The surface of Arabidopsis thaliana protein-tyrosine-phosphatase MKP1 covered by this antibody Fv comprised a strand with accessible backbone groups, its neighbouring loops, and a helical stretch bearing several acidic side chains. All structures and changes in binding were computed by structure prediction, and none was measured in the laboratory.

Target sequence: ECSKVADHIYVGGDAVAKDKSILKNNGITHILNCVGFICPEYFKSDFCYRSLWLQDSPSEDITSILYDVFDYFEDVREQSGRIFVHCCQGVSRSTSLVIAYLMWREGQSFDDAFQYVKSARGIADPNMGFACQLLQCQKRVHA

Starting antibody: VH: EVQLVESGGGLVQPGRSLRLSCTASGFTFGDYAMDWVRQAPGKGLEWVAEIQSKVYHYLTYYAESVKGRFTISRDDSKSIVYLQMNSLRTEDTALYYCTRERYLQDYFDYWGKGTTVTVSS VL: DIQMTQSPSSVSASVGDRVTITCRASSSIHRYLNWYQQKPGKAPKLLIYRASSLQSGVPSRFSGSGSGTDFTLTISSLQPEDFASYFCQQGYNTPYTFGGGTKVEME

Folding the sequences together gives this model.
């Protein structure tokens, strides 16, 4: 399922990522593929792709890429685009990046940002390592 | 100041190999993606290859014209990016530039002066 | 692959002239269009990124506009140091591709 989790941000899994009609019906212009070593860029002629290699592991370091991701989300917002952020199932990796963005952009606590995303996508469930990392970086992203 | 210095170019026969190096200084090398871009004599620019930083797991991308023959790699401890060029062809003759990129933004903000590769009999 | 077509291939201009260079993408690249200046015997230098953002240290007489498929680079009042070749490049999707270039030369 393709879930709208912020004004210009949509989240889902690989099943949505390979369905052009769902992406087009949601007005998607940009795709952030969190699992580039598993999922290809299915529709390069239709969408702007950027690919990351994120493992769904507590030891995967997501804080080091956050400001690059924030800049990209802002670029999409500034050009009135819509970005689809996906991993395999749209549960941990993609939702963690969106939670971090809401913490940064809206000044939300981790808990508030997580509940906001979870209310839009009920299966959102960052792994424990990602959750810990976002809690630990909260002061830095709010500065 | 940011500096990128390419080396390793030369005259080689078709079918042979060369390895280009680019030594970086003046910035935190490990934070950036690095690319090779080439310019054939009197011609425009052609992107060749990209290698991501460690946090992006050193992912690589290649132009179709060099895929399978060229390999980009990096040594963060020495701040060097490499281009291993195998099975060289005359159409690979060009000035090869090393460039810097922060991934997801995909523009080349600093360029070296280039190193010349000439492939001829 | 996304083809980038620049026009004109060359322009003769005088100091003080307003010069406009265009770049067309074969399919939409949104705002992911970059402009570079290359003087003879020198490496390219980034001028404009993401269609309209001015790189640090680049004079304000340079500006970029456009989105989708059609983009322009404008030099509002040409200076002697601006006689050079200019290239556009799409950063939308790999492979990144460049336009064929526009040579701006003294009339």
């Amino acid at each position: 399922e393709c879930s709208k989790v912020a004004d210009h941000i949509y989240v889902g899994g690989d099943a949505v990522a390979k369905d052009k009609s769902i992406l087009k019906n949601n007005g998607i212009t940009h795709i952030l593929n969190c699992v580039g070593f598993i999922c290809p860029e299915y529709f390069k002629s239709d969408f702007c792709y950027r690919s990351l290699w994120l493992q769904d592991s507590p030891s995967e370091d997501i804080t080091s890429i956050l400001y690059d991701v924030f800049d990209y989300f802002e670029d999409v917002r500034e050009q009135s685009g819509r970005i689809f952020v996906h991993c395999c199932q749209g549960v941990s990796r993609s939702t963690s990046l969106v939670i971090a963005y809401l913490m940064w952009r809206e000044g939300q606590s981790f808990d508030d940002a997580f509940q906001y995303v979870k209310s839009a996508r009920g299966i959102a469930d960052p792994n424990m390592g990602f959750a810990c990392q976002l809690l630990q970086c909260q002061k830095r992203v709010h500065a | 100041e940011v500096q990128l210095v390419e080396s390793g170019g030369g005259l080689v026969q078709p079918g042979r190999s060369l390895r280009l190096s680019c030594t970086a200084s003046g910035f935190t090398f490990g934070d950036y993606a690095m690319d090779w871009v080439r310019q054939a004599p009197g011609k425009g620019l052609e992107w060749v290859a990209e290698i991501q930083s460690k946090v992006y797991h050193y992912l690589t991308y290649y132009a179709e014209s060099v895929k399978g023959r060229f390999t980009i790699s990096r040594d963060d401890s020495k701040s060097i990016v490499y281009l291993q060029m195998n099975s060289l062809r005359t159409e690979d003759t060009a000035l090869y530039y090393c460039t810097r990129e922060r991934y997801l933004q995909d523009y080349f903000d600093y360029w070296g002066k280039g190193t010349t590769v000439t492939v001829s009999s | 692959d996304i083809q980038m077509t620049q026009s004109p291939s060359s322009v003769s201009a005088s100091v003080g002239d307003r010069v406009t260079i265009t770049c067309r993408a074969s399919s939409s690249i949104h705002r992911y269009l970059n402009w570079y200046q290359q003087k003879p015997g020198k490496a390219p230098k980034l001028l404009i990124y993401r269609a309209s953002s001015l790189q640090s240290g680049v004079p304000s007489r340079f500006s970029g506009s456009g989105s989708g498929t059609d983009f322009t680079l404008t030099i509002s009042s040409l200076q002697p140091e601006d006689f050079a070749s200019y290239f556009c490049q799409q950063g939308y999707n790999t492979p990144y591709t460049f336009g064929g270039g526009t040579k701006v030369e003294m009339e």

Residues were numbered sequentially along each chain, without an antibody numbering scheme. Each mutant was compared with the parent, meaning the best design up to that point.

The first mutant changed light serine 27 to glycine in CDR-L1, where the serine had no stable contact with the target. Predicted binding was essentially unchanged. Glycine did not engage MKP1 either, suggesting that this side chain mattered little, and the parent was retained.

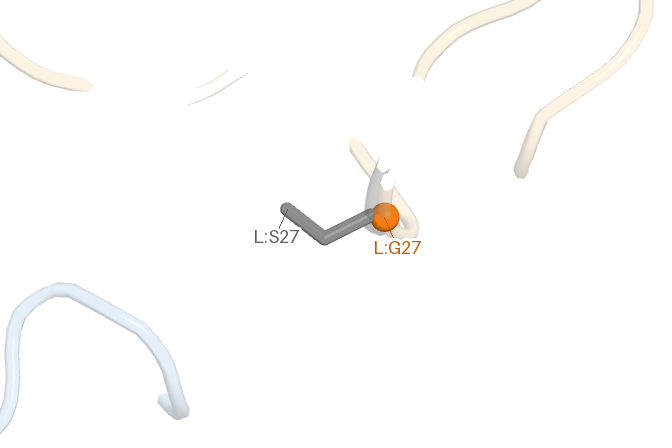
Light serine 27 to glycine, with the old side chain gray and the new one orange; target residues, blue in other close-ups, were too distant to be drawn. In every panel, a dashed line is a polar contact in that particular model; the description keeps to bonds found in a majority of the models.

In the same loop, light arginine 31 to lysine replaced a residue that formed salt bridges with target Asp75 and Glu78 and contacted Gln79. The mutant was predicted to bind about as tightly as the parent and was not carried forward. Lysine only rested against Gln79, so the salt bridges appeared dispensable, at least while the positive charge remained.

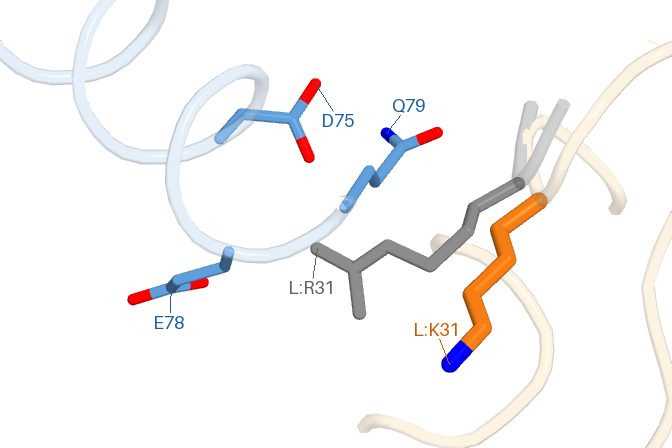
Light arginine 31 to lysine, with target Asp75, Glu78 and Gln79.

Heavy tyrosine 103 to asparagine, in CDR-H3, removed a ring whose hydroxyl hydrogen-bonded to the backbone of target Ser51. Predicted binding was much stronger, and this mutant became the parent. The asparagine merely grazed target Asp68, but CDR-H2 rearranged its contacts. Heavy Gln52 took over the bond to Ser51, heavy His57 packed against target Glu60, and heavy Leu59 moved from target Trp53 to Gly36. The benefit was therefore probably indirect, with the smaller residue letting the neighbouring loop settle against the target.

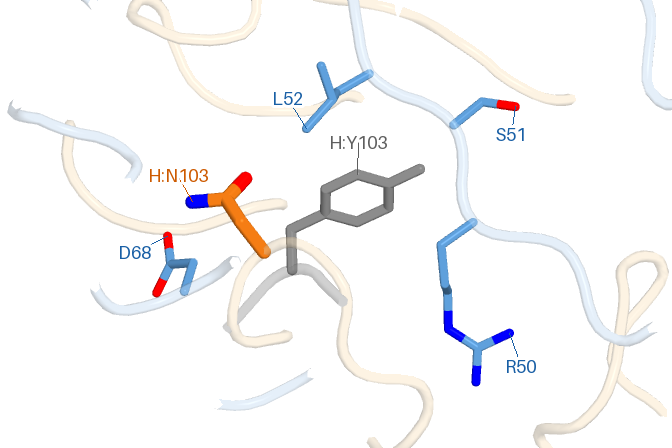
Heavy tyrosine 103 to asparagine, with target Arg50, Ser51, Leu52 and Asp68.

Two CDR-H2 swaps followed together, heavy glutamine 52 to arginine and heavy valine 55 to alanine. The glutamine had bonded to the target Ser51 backbone, and the valine had lain against target Ser64 and Ile65. The pair was predicted to bind more weakly. Arginine preserved the backbone bond, whereas alanine scarcely reached the helix. Lost packing or the bulk and charge of arginine could have been responsible, but the effects were not separable.

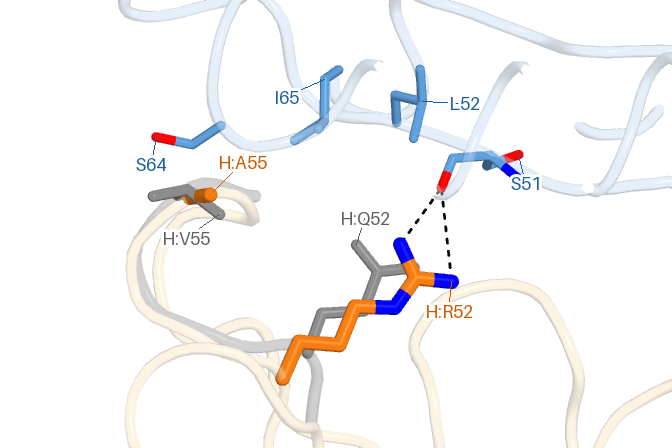
Heavy glutamine 52 to arginine and valine 55 to alanine, with target Ser51, Leu52, Ser64 and Ile65.

Heavy glutamine 52 to methionine was combined with light proline 95 to asparagine, altering both the partner of target Ser51 and a CDR-L3 residue that brushed target Lys44. Predicted binding was weaker. Methionine, whose side chain cannot donate a hydrogen bond, made only marginal contact with Ser51, and the asparagine found no lasting partner. Either the missing bond or a less constrained CDR-L3 might have accounted for the decline.

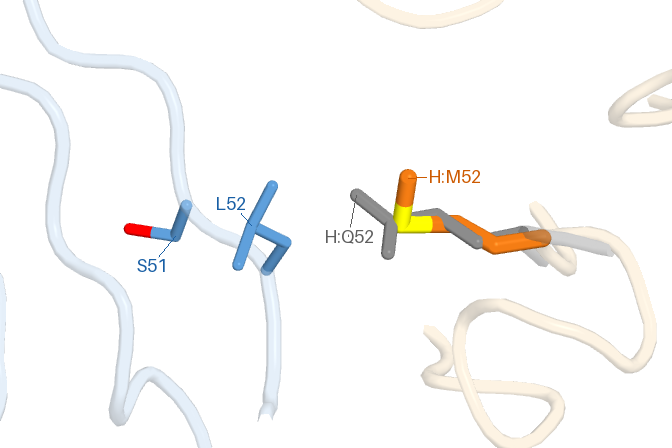
Heavy glutamine 52 to methionine, with target Ser51 and Leu52.

Another mutant paired heavy valine 55 to tyrosine with light asparagine 93 to tryptophan. The valine had covered target Ser64 and Ile65, while the CDR-L3 asparagine had hydrogen-bonded to the backbone of target Lys44, Phe47 and Tyr49. This design was predicted to bind far more weakly. Tyrosine lay on target Asp61 and Ser64, and tryptophan on Glu41, Lys44 and Tyr49. Aromatic packing was plausibly a poor substitute for the backbone bonds of a compact amide, although neither swap was tested alone.

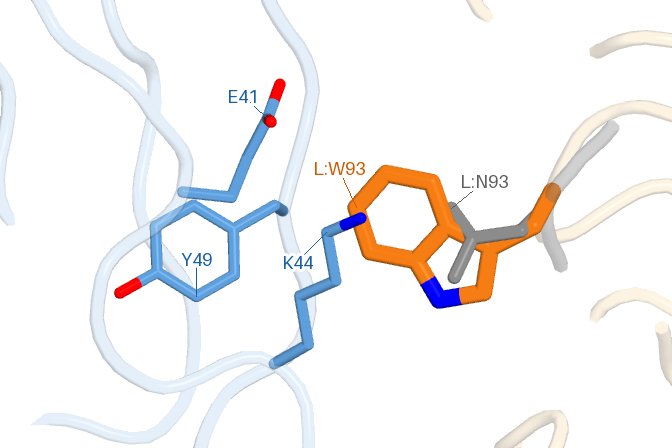
Light asparagine 93 to tryptophan, with target Glu41, Lys44 and Tyr49 and the old binder superimposed on the new pose.

Heavy leucine 59 to asparagine changed a CDR-H2 residue seated against target Gly36, Phe37, Ser51 and Leu52. The result was weaker predicted binding. Asparagine lay against target Trp53 instead, and heavy Gln52 lost its backbone bond. The largely nonpolar patch seemed to suit leucine better than a polar group of similar size.

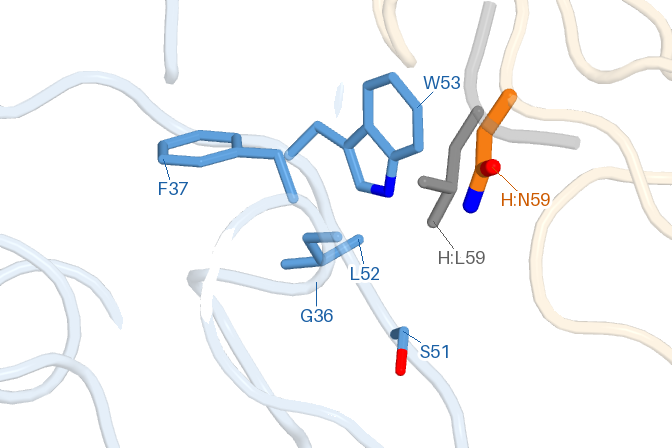
Heavy leucine 59 to asparagine, with target Gly36, Phe37, Ser51, Leu52 and Trp53.

Light proline 95 to glutamate replaced the residue that lightly touched target Lys44. Predicted binding was much weaker. Despite its complementary charge, glutamate also only skimmed the lysine, so direct contacts did not explain the result. Proline may have held CDR-L3 in a shape that positioned its neighbours for hydrogen bonding.

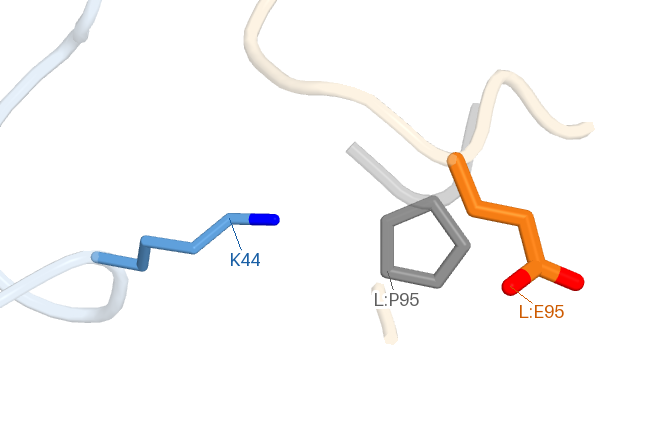
Light proline 95 to glutamate, with target Lys44.

In CDR-L1, light histidine 30 to serine removed a ring that rested on target Thr29. The mutant was predicted to bind more tightly and became the parent. Serine formed a hydrogen bond to target Gln79 with no other contacts changing, which suggested that this bond was worth more than the histidine's packing.

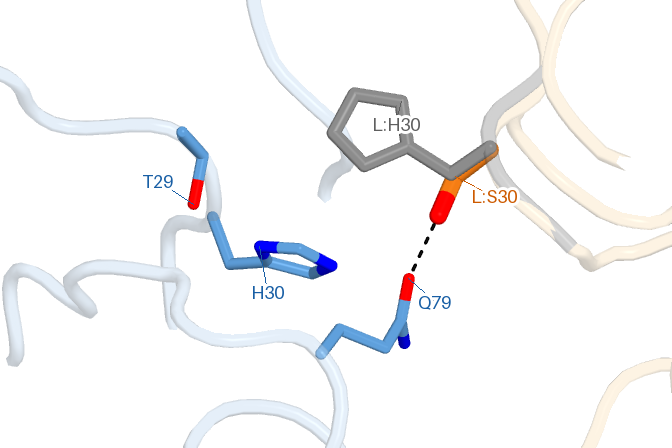
Light histidine 30 to serine, with target Thr29, His30 and Gln79.

Light serine 30 to glutamine then lengthened the side chain that bonded to target Gln79. Binding was predicted to be far weaker. Glutamine bonded instead to target His30 and the Thr29 backbone. Across the interface, heavy Gln52 lost its bond to target Ser51, and heavy Leu59 left Gly36 and Phe37. The new bonds may have come at the cost of the antibody's overall seating.

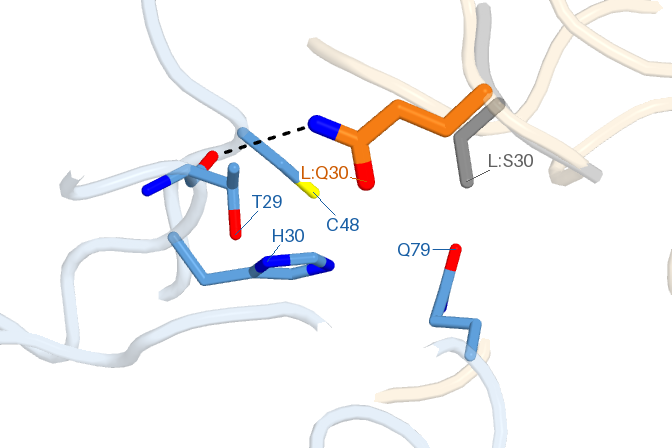
Light serine 30 to glutamine, with target Thr29, His30, Cys48 and Gln79.

Heavy glutamine 52 to serine shortened the residue that reached the target Ser51 backbone. Predicted binding was slightly weaker. Serine made no persistent contact, and heavy Leu59 shifted to target Trp53. The glutamine's reach therefore appeared useful, though its contribution was modest.

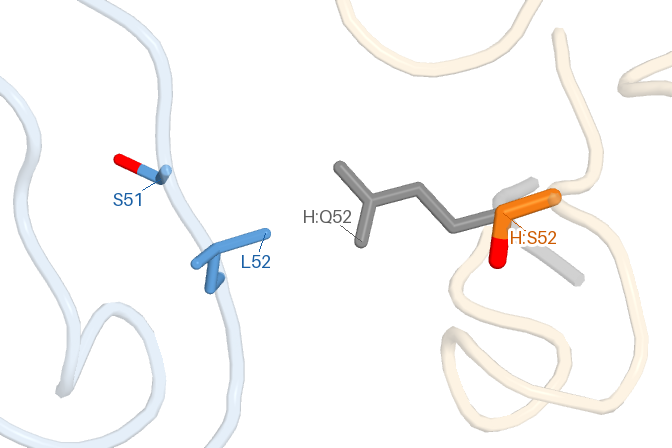
Heavy glutamine 52 to serine, with target Ser51 and Leu52.

Light serine 30 to arginine exchanged the small partner of target Gln79 for a long, charged one. This mutant was predicted to bind slightly more tightly and was adopted as the parent. Arginine bonded to both the side chain and backbone of Gln79 while lying along target Thr29 and His30, and light Arg50 gained packing against target Asp75. The small gain probably came from combining histidine-like packing with the Gln79 bond that serine had supplied.

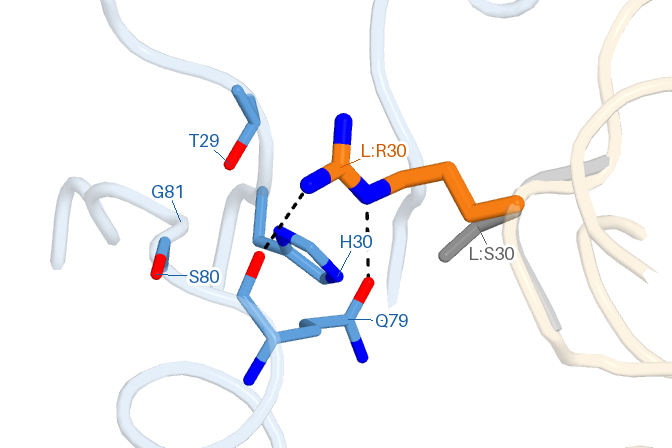
Light serine 30 to arginine, with target Thr29, His30, Gln79, Ser80 and Gly81.

Heavy leucine 59 to tyrosine was made together with light asparagine 93 to glycine. The leucine had occupied the patch around target Gly36 and Phe37, and the asparagine had held the backbone of target Lys44, Phe47 and Tyr49. Much weaker binding was predicted. Tyrosine lay against target Trp53, and glycine had no stable contact. Two sets of interactions were thus lost at once, and their shares in the outcome could not be assigned.

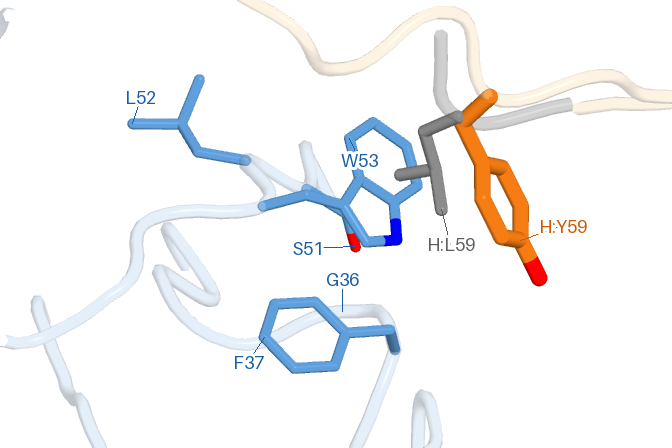
Heavy leucine 59 to tyrosine, with target Gly36, Phe37, Ser51, Leu52 and Trp53.

Heavy tyrosine 56 to valine was paired with light arginine 31 to asparagine. The CDR-H2 tyrosine had packed against target Leu52, Ile65 and Asp68 and hydrogen-bonded to Asp68, while the arginine had formed salt bridges with target Asp75 and Glu78. The mutant was predicted to bind far more weakly. It could not be placed reliably on MKP1, so its contacts were unknown. The earlier tolerance of lysine at light position 31 hinted that the tyrosine mattered more, but asparagine also removed the positive charge, leaving the cause unresolved.

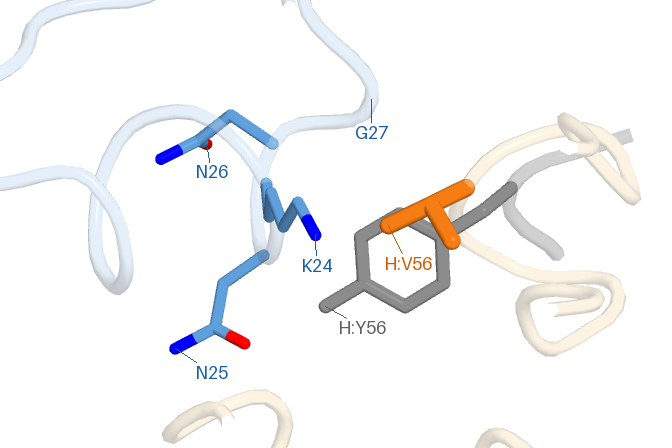
Heavy tyrosine 56 to valine, with target Lys24, Asn25, Asn26 and Gly27 and the old binder superimposed on the new pose.

The best design overall differed from the start by heavy tyrosine 103 to asparagine and light histidine 30 to arginine, the latter reached by way of serine. Its interface was modelled with confidence, and its predicted binding was much stronger than that of the starting antibody.

Final antibody: VH: EVQLVESGGGLVQPGRSLRLSCTASGFTFGDYAMDWVRQAPGKGLEWVAEIQSKVYHYLTYYAESVKGRFTISRDDSKSIVYLQMNSLRTEDTALYYCTRERNLQDYFDYWGKGTTVTVSS VL: DIQMTQSPSSVSASVGDRVTITCRASSSIRRYLNWYQQKPGKAPKLLIYRASSLQSGVPSRFSGSGSGTDFTLTISSLQPEDFASYFCQQGYNTPYTFGGGTKVEME

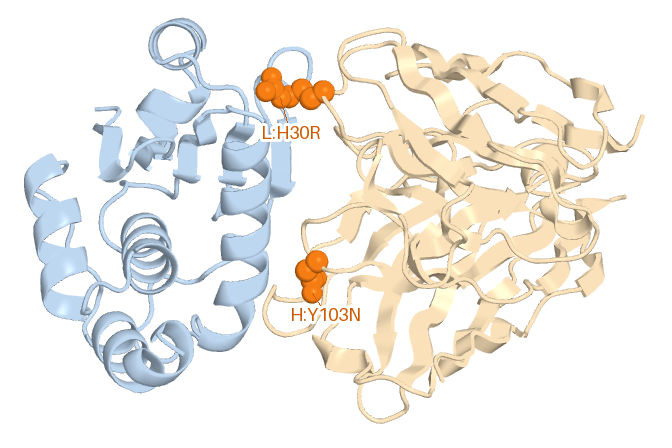
The whole final complex, with MKP1 pale blue, the antibody pale orange and the side chains that differed from the start as orange spheres.

Taken together, the predictions favored a binder that hydrogen-bonded to the MKP1 backbone between Lys44 and Ser51, using amides at light position 93 and heavy position 52, with proline retained at light position 95. They preferred compact asparagine to tyrosine at heavy position 103, leucine at heavy position 59 against target Gly36 and Phe37, and a hydrogen-bond partner for target Gln79 at light position 30, with arginine slightly ahead of serine. Heavy Val55 and Tyr56 covered the helix around target Ile65, although the evidence for keeping them came only from paired swaps. Heavy Leu104 and Asp106 and light Tyr32 and Tyr92 supplied further packing and polar bonds, including a salt bridge from Asp106 to target Arg50, but were never varied. Either arginine or lysine served at light position 31.

The predictions argued against glutamate at light position 95, glutamine at light position 30 and asparagine at heavy position 59. With less certainty, they also disfavored replacing light Asn93 with either a bulky ring or glycine, neither of which reproduced its bonds to the target backbone.